# Fitting a minibinder to a NUDIX protein surface

The site on this target, a NUDIX domain-containing protein from Bacillota, posed a problem of mixed chemistry. Nonpolar proline and isoleucine side chains lay among charged residues and polar loops, so a binder had to cover greasy surface while accommodating groups that would otherwise bond to water.

Target sequence: MGYIQTIRKKVGHDRIVAVGAGVFVYQDRKVLLQKRKDNLCWALHGGIVEMGEEVEDAAKRELYEETGLVANKLELLGVFSGETRMYTYPNGDEVYLIGIVYVCNDFSGELIPETDETLELKWFDIDDLPQQISPPNIKPLESFVQFMKARSM

Starting minibinder, 67 residues: MQEEIDKIVEKFKENGVSDEHAELIKKILEEKGGDPEILAYFAFLAKQMKPPSAEYYAEYIIKRFLN

Predicted structure:
């Protein structure tokens, strides 16, 4: 039983502080995003860092679980905190979600078409991104686009 | 649907979004709110928007959805 499941039994929907680890997987000018089942928004791949888990390992674990891809190398994009990380899940659970976000263009494996949490995985050109971005991913995605433009990829 | 749009716009205003931006959000919803995913997304954002970040999210949706 993971940390979130355990703590929710104790505090219900009350706001907690949590650390998320996520990754933008990219190839050429395209980024892989997932449409989530819970809020029908497009998001990067990631989830909660578990007790004692290294943040890079959490990012790789969540990527594999959600997409089937194995990241061979991660580069830190940034740490995202503050008011834009106050998030209320569709079920009413409240979190202040500090986000550690990586980028990855060195990966292997095959995409899973759908999971319990994901409706769709899709590659988007950075000039044609979807509109319904999950709120906590809005700032990280903007930073990712700047990262891509700086590299002229 | 107009009643739901008005509730969403009022929630943005309660969270500190300017009258100018709230009017633009209302126009977007009147044009595109027939799509249940768009309507749900704006309602979801209104729930997330708290001062001082509310204008940040308002500017995002105006930029992405207006024209």
């Amino acid at each position: 039983m993971g940390y979130i499941q355990t703590i929710r039994k104790k505090v219900g929907h009350d706001r907690i502080v949590a650390v998320g680890a996520g990754v933008f997987v990219y190839q050429d000018r395209k980024v892989l995003l997932q449409k989530r089942k819970d809020n029908l928004c497009w998001a990067l791949h990631g989830g909660i860092v578990e007790m004692g888990e290294e943040v890079e390992d959490a990012a790789k674990r969540e990527l594999y679980e959600e997409t089937g891809l194995v990241a061979n190398k991660l580069e830190l994009l940034g740490v995202f905190s503050g008011e834009t990380r106050m998030y209320t899940y569709p079920n009413g659970d409240e979190v202040y979600l500090i986000g550690i976000v990586y980028v990855c263009n060195d990966f292997s494996g095959e995409l899973i078409p759908e999971t319990d949490e994901t409706l769709e995985l899709k590659w988007f050109d950075i000039d044609d991104l979807p509109q319904q971005i999950s709120p906590p991913n809005i700032k990280p995605l903007e930073s990712f686009v700047q990262f891509m433009k700086a590299r002229s990829m | 649907m107009q009643e739901e749009i008005d509730k969403i716009v009022e929630k943005f205003k309660e969270n500190g979004v300017s009258d100018e931006h709230a009017e633009l959000i209302k126009k977007i919803l009147e044009e595109k709110g027939g799509d249940p995913e768009i309507l749900a997304y704006f309602a979801f954002l209104a729930k997330q928007m708290k001062p001082p970040s509310a204008e940040y999210y308002a500017e995002y949706i105006i930029k992405r959805f207006l024209n």

All structures and binding effects here, however plausible, were computed rather than measured. Each round changed the best binder so far, called the reference, and was compared with it.

## Round 1: Q48I and Y57L

The computed result for Q48I with Y57L was weaker binding. In binder helix 3, isoleucine lost glutamine's hydrogen bond to the target's T88 backbone and its contact with Y87. In helix 4, leucine touched only target T84, whereas tyrosine had also bonded to that backbone and reached P135 and I138. Either change could have been responsible, and neither was kept.

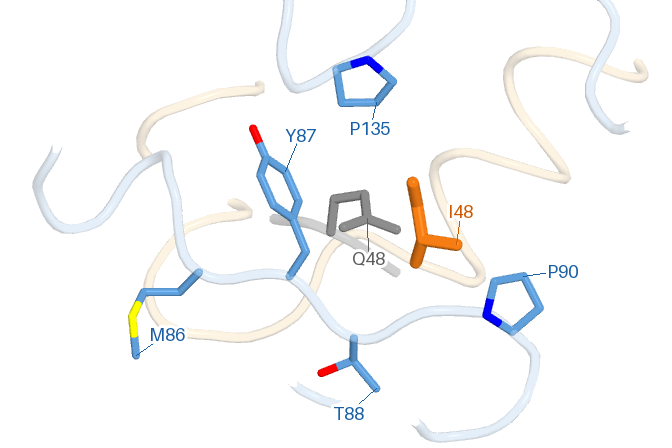
Q48I near target Y87, T88, P90 and P135, with the old side chain gray, the new one orange and target residues blue. These views use one predicted model apiece and draw its polar contacts as dashes; a bond that most other predictions lack is treated as absent in the text.

## Round 2: Y60H

With Y60H, the binder was expected to bind less tightly. The helix 4 tyrosine had rested against target I133 and I138 and hydrogen-bonded to the Q131 backbone. The variant could not be placed reliably, so what histidine did there remained unknown.

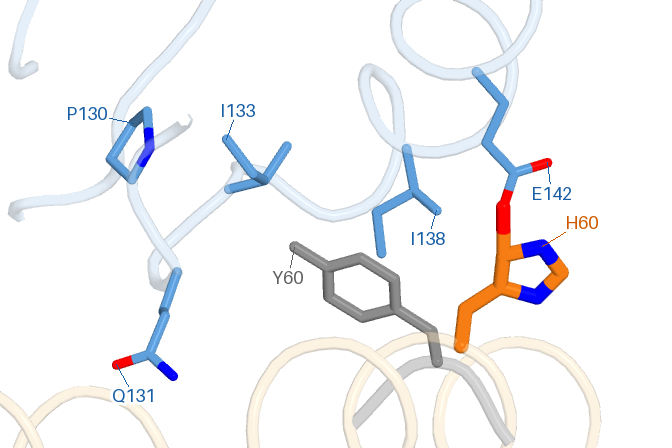
Y60H beside target Q131, I133 and I138.

## Round 3: Y57I

Predicted binding by the Y57I variant trailed that of the reference. Isoleucine kept contact with target P135 but lost T84 and I138, and binder Y60 lost its backbone hydrogen bond. A short, branched side chain probably could not span the patch as the ring had.

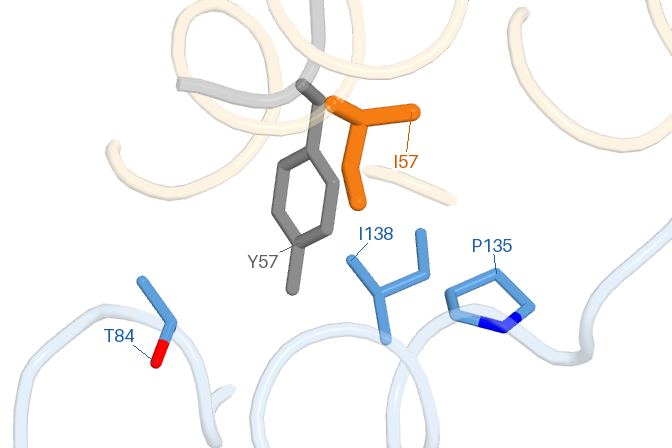
Y57I with target T84, P135 and I138.

## Round 4: Y41Q and S53Y

For modelled binding, Y41Q with S53Y was severely detrimental. Y41, in helix 3, had lain against target C41, Q132 and I133 and bonded to the I133 backbone, while loop residue S53 had touched target E83. No trustworthy arrangement emerged for the variant, and the two effects could not be separated.

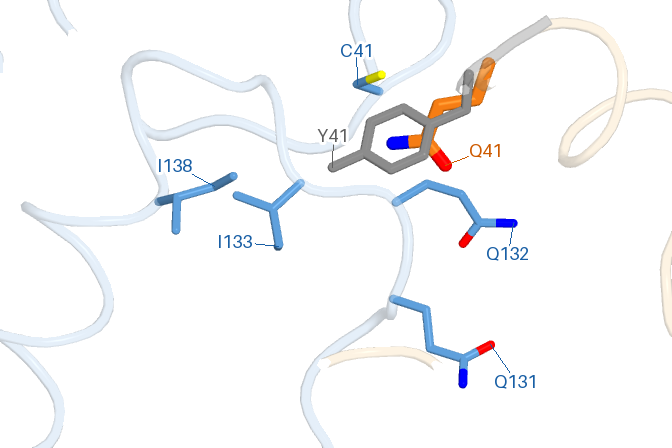
Y41Q among target C41, Q132 and I133.

## Round 5: Y57N

Applied to the reference, Y57N disfavored predicted binding. Asparagine touched only target T84, the binder shifted, and its F44 came away from target Y87 and P135. New contacts nearby apparently did not make up for removing the ring.

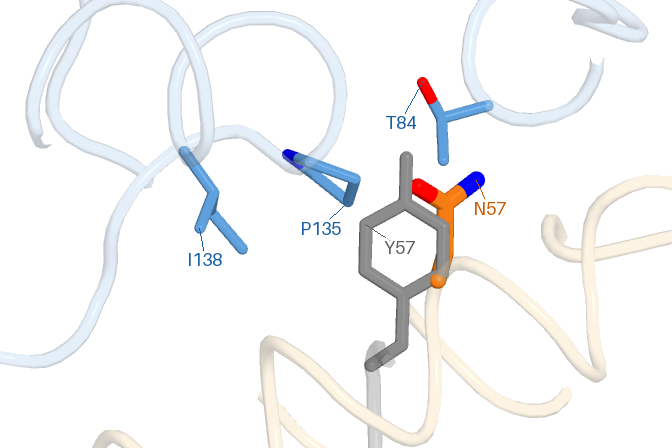
Y57N facing target T84, P135 and I138.

## Round 6: P52Y

Modelling P52Y suggested better binding, and this variant became the reference. Both side chains at this loop position leaned on target E83, and binder Y57 lost its hydrogen bond, so the contacts did not explain the gain. Removing proline may have relaxed the loop.

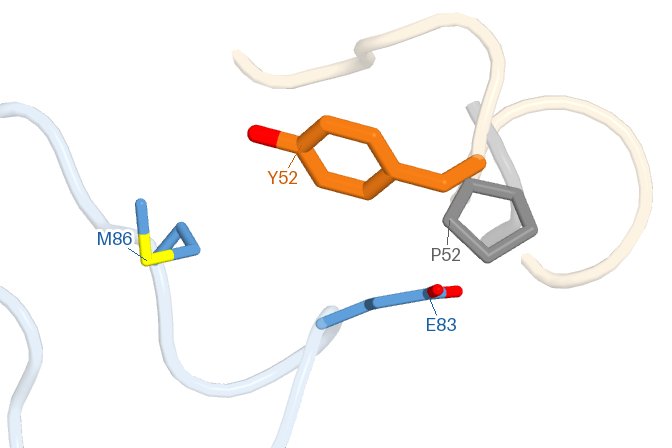
P52Y near target E83 and M86.

## Round 7: F44Y and F65Q

The calculation for F44Y with F65Q gave much weaker binding. Each added a hydrogen bond, Y44 in helix 3 to target Y87 and Q65 in helix 4 to target Q131. However, binder Y60 lost its bond to the target's Q131 backbone and its contact with I133. New hydrogen bonds must repay the cost of shedding water, and these may also have disturbed the surrounding fit.

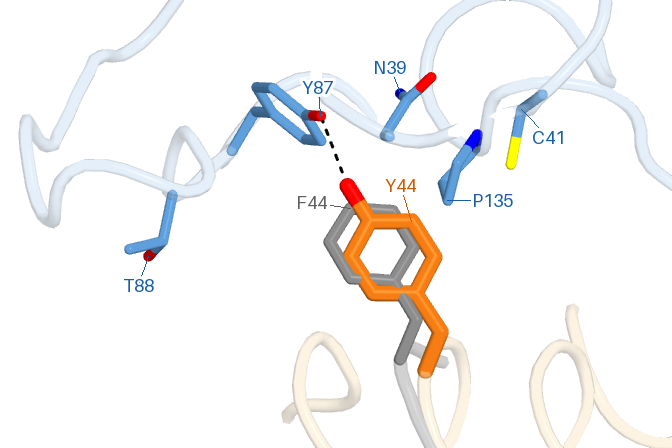
F44Y beside target N39, C41, Y87 and P135.

## Round 8: I38F

With I38F, looser binding was expected. This helix 3 position had only grazed target Q132, and the ring added just a glancing contact with Q131. Binder Y57 left target P135 and binder Y60 lost its backbone bond, suggesting that the bulk unsettled its neighbors.

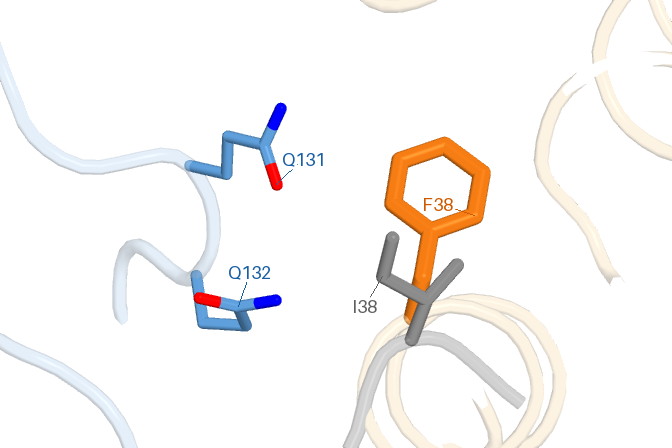
I38F next to target Q131 and Q132.

## Round 9: S53N and F65N

Predicted binding with S53N and F65N surpassed that of the reference, and both were carried forward. N65 hydrogen-bonded to target Q131, plausibly a better match for that amide than phenylalanine's nonpolar contact. Position 53 traded a faint contact with target E83 for one with M86, while binder Y52 gained a bond to target R15. Neither change could be credited alone.

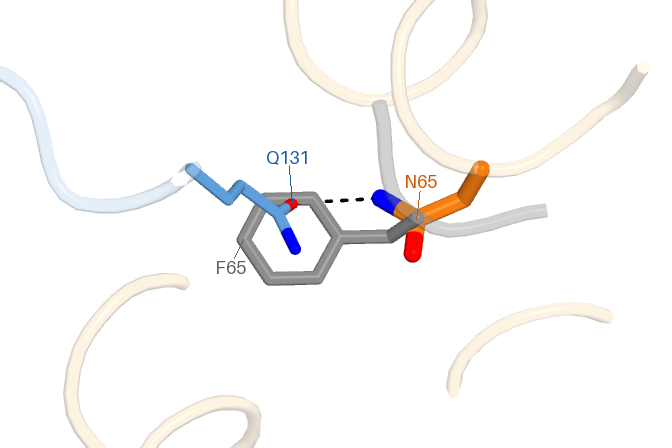
F65N with target Q131.

## Round 10: Y52G

For computed binding, Y52G was beneficial, and it joined the reference. Glycine gave up tyrosine's bond to target R15 and its contact with M86. In exchange, binder N53 bonded to the target's E83 backbone and binder L45 regained target P135. Since tyrosine had improved on proline and glycine on tyrosine, loop freedom probably mattered more than side-chain contact.

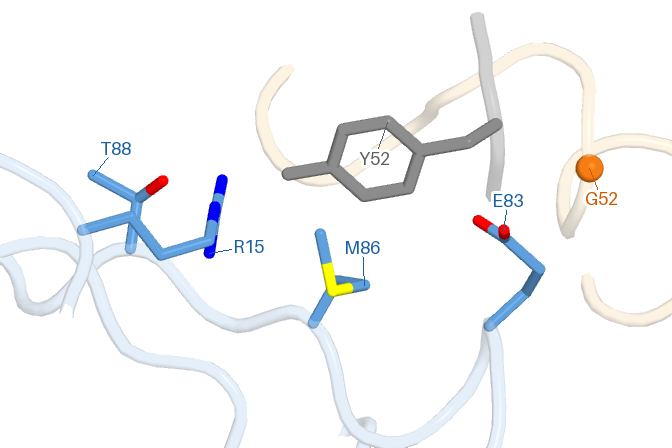
Y52G near target R15, E83 and M86.

## Round 11: Y56N and I61T

Applied together, Y56N and I61T strongly disfavored modelled binding. In helix 4, N56 still touched target T84 and bonded to E142, but no longer covered I138 and K139. Position 61 only brushed target Q131 in either form, and binder N53 and Y60 lost their original backbone bonds. The missing ring was a plausible cause, though not an isolated one.

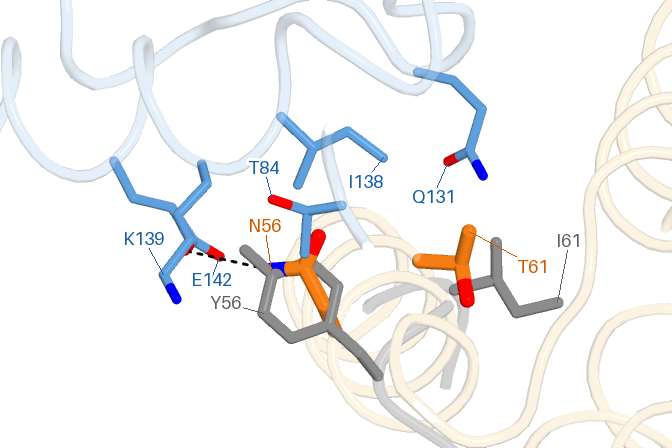
Y56N and I61T with target T84, Q131, I138, K139 and E142.

## Round 12: L45Y and Y57F

Evaluating L45Y with Y57F suggested far poorer binding. Y45, in helix 3, reached beyond target P135 to I138 and the I133 backbone, while F57 kept the ring contacts without the bond to target T84. Binder Y41 lost its packing against target I133, and binder Y60 and N65 both lost bonds to target Q131, possibly through crowding.

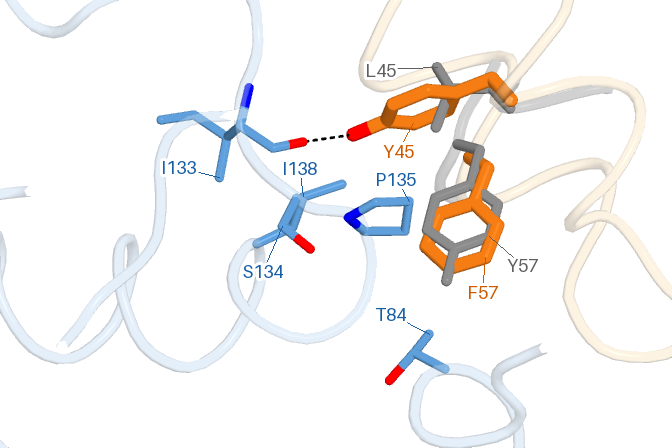
L45Y and Y57F around target T84, I133, P135 and I138.

## Round 13: Y56D

Weaker binding was computed for Y56D. Aspartate formed a salt bridge with target K139 but gave up the contact with I138 and the bond to E142. The charge pair was apparently worth less than tyrosine's broad coverage.

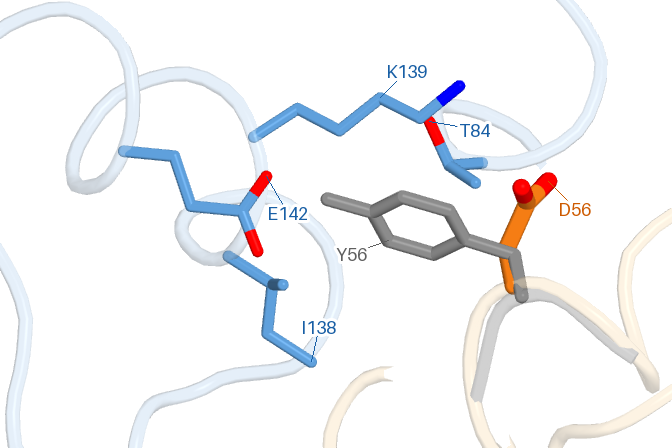
Y56D beside target T84, I138, K139 and E142.

## Round 14: Y57F

With Y57F alone, the binder was expected to bind about as tightly, and the reference kept its tyrosine. Phenylalanine still covered target P135 and I138, so the lost bond to the T84 backbone seemed dispensable. This also pointed to L45Y, alone or in combination, as the trouble in round 12.

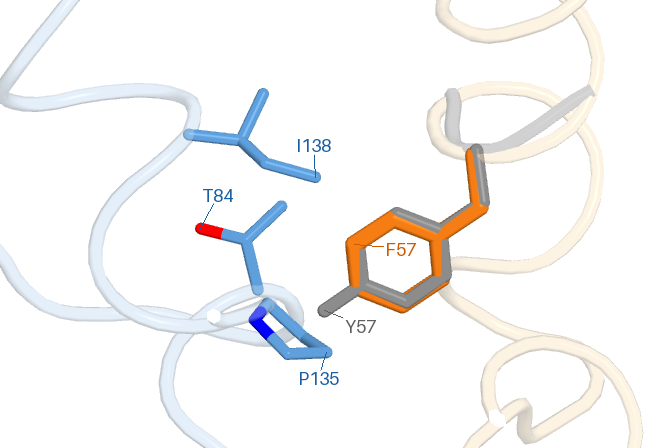
Y57F against target T84, P135 and I138.

## Round 15: R64M

Modelled binding by the R64M variant resembled that of the reference, which stayed unchanged. At this helix 4 position, methionine preserved contact with target Q131 but dropped arginine's bonds to the L129 and P130 backbones. Those bonds apparently added little net benefit.

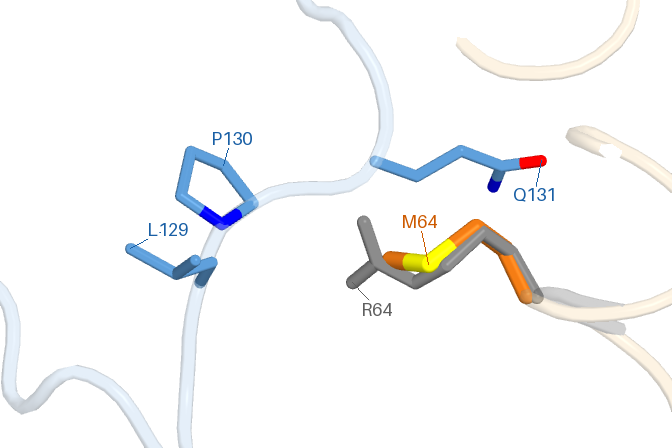
R64M near target L129, P130 and Q131.

## Round 16: Y60L

For predicted binding, Y60L was highly detrimental. Leucine still met target I138 but could not bond to the Q131 backbone, and binder Y57 slipped off target P135. Taken with the histidine result, this suggested a need for tyrosine's combination of ring and far-reaching hydroxyl.

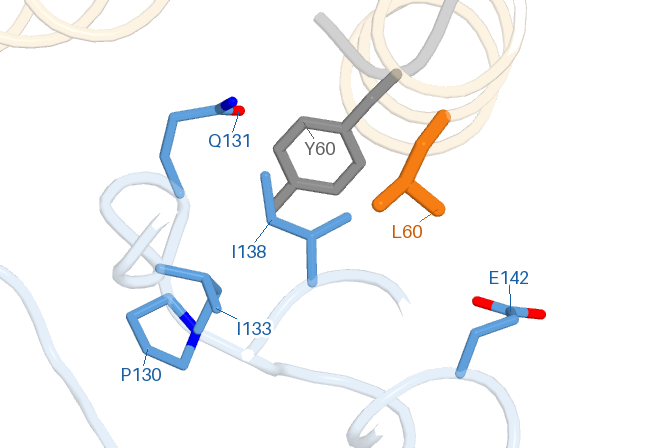
Y60L among target Q131, I133 and I138.

## Round 17: Y56K

Applied to the reference, Y56K sharply disfavored computed binding. Lysine retained contact with target T84, I138 and K139 and made a salt bridge with E142, so the contacts did not explain the drop. A flexible chain may have replaced a flat ring poorly, especially with its positive charge near target K139.

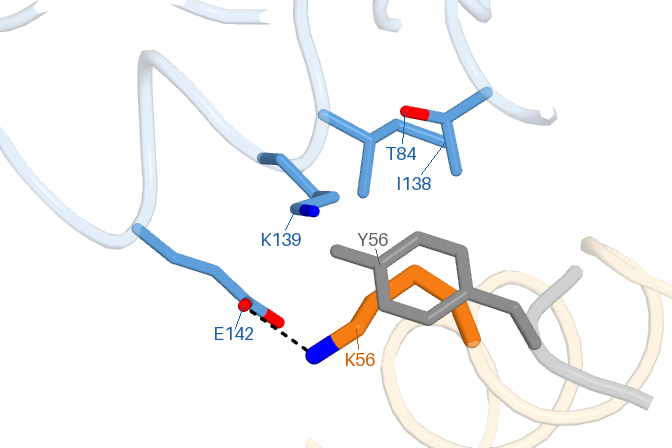
Y56K facing target T84, I138, K139 and E142.

## What this target wants from a binder

The best design came from round 10 and differed from the start by P52G, S53N and F65N. It was predicted to bind far better than the starting binder, with a confidently modelled interface.

Final sequence: MQEEIDKIVEKFKENGVSDEHAELIKKILEEKGGDPEILAYFAFLAKQMKPGNAEYYAEYIIKRNLN

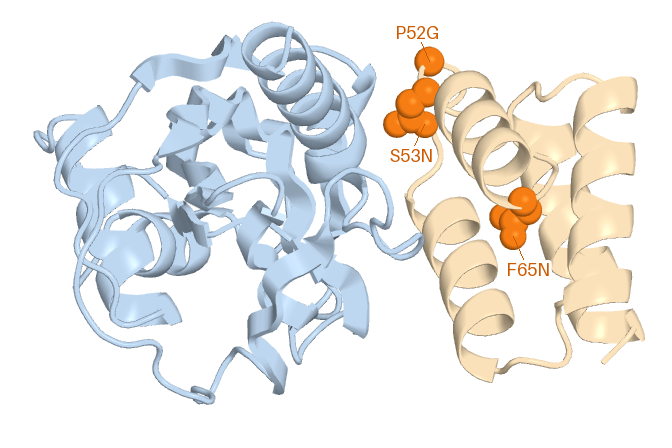
The whole final complex, with the target pale blue, the binder pale orange and side chains that differ from the start as orange spheres.

The predictions favored aromatic residues on binder helix 4 over the target's P135 and I138 patch. Position 57 accepted tyrosine or phenylalanine. Positions 56 and 60 did best as tyrosine, bonding to target E142 and the Q131 backbone respectively. On helix 3, Y41, F44, L45 and Q48 supplied further contacts, although they were only changed in pairs with other positions, and the salt bridge from E37 to target K35 went untested.

The predicted gains came around this core, from glycine at binder position 52 and the asparagines introduced together at 53 and 65. The models disfavored replacing the helix 4 tyrosines with aliphatic, small polar or charged residues, and adding bulk at position 38 or, probably, 45. They also argued against accepting a new hydrogen bond or salt bridge at the cost of ring packing or of Y60's bond to the target backbone.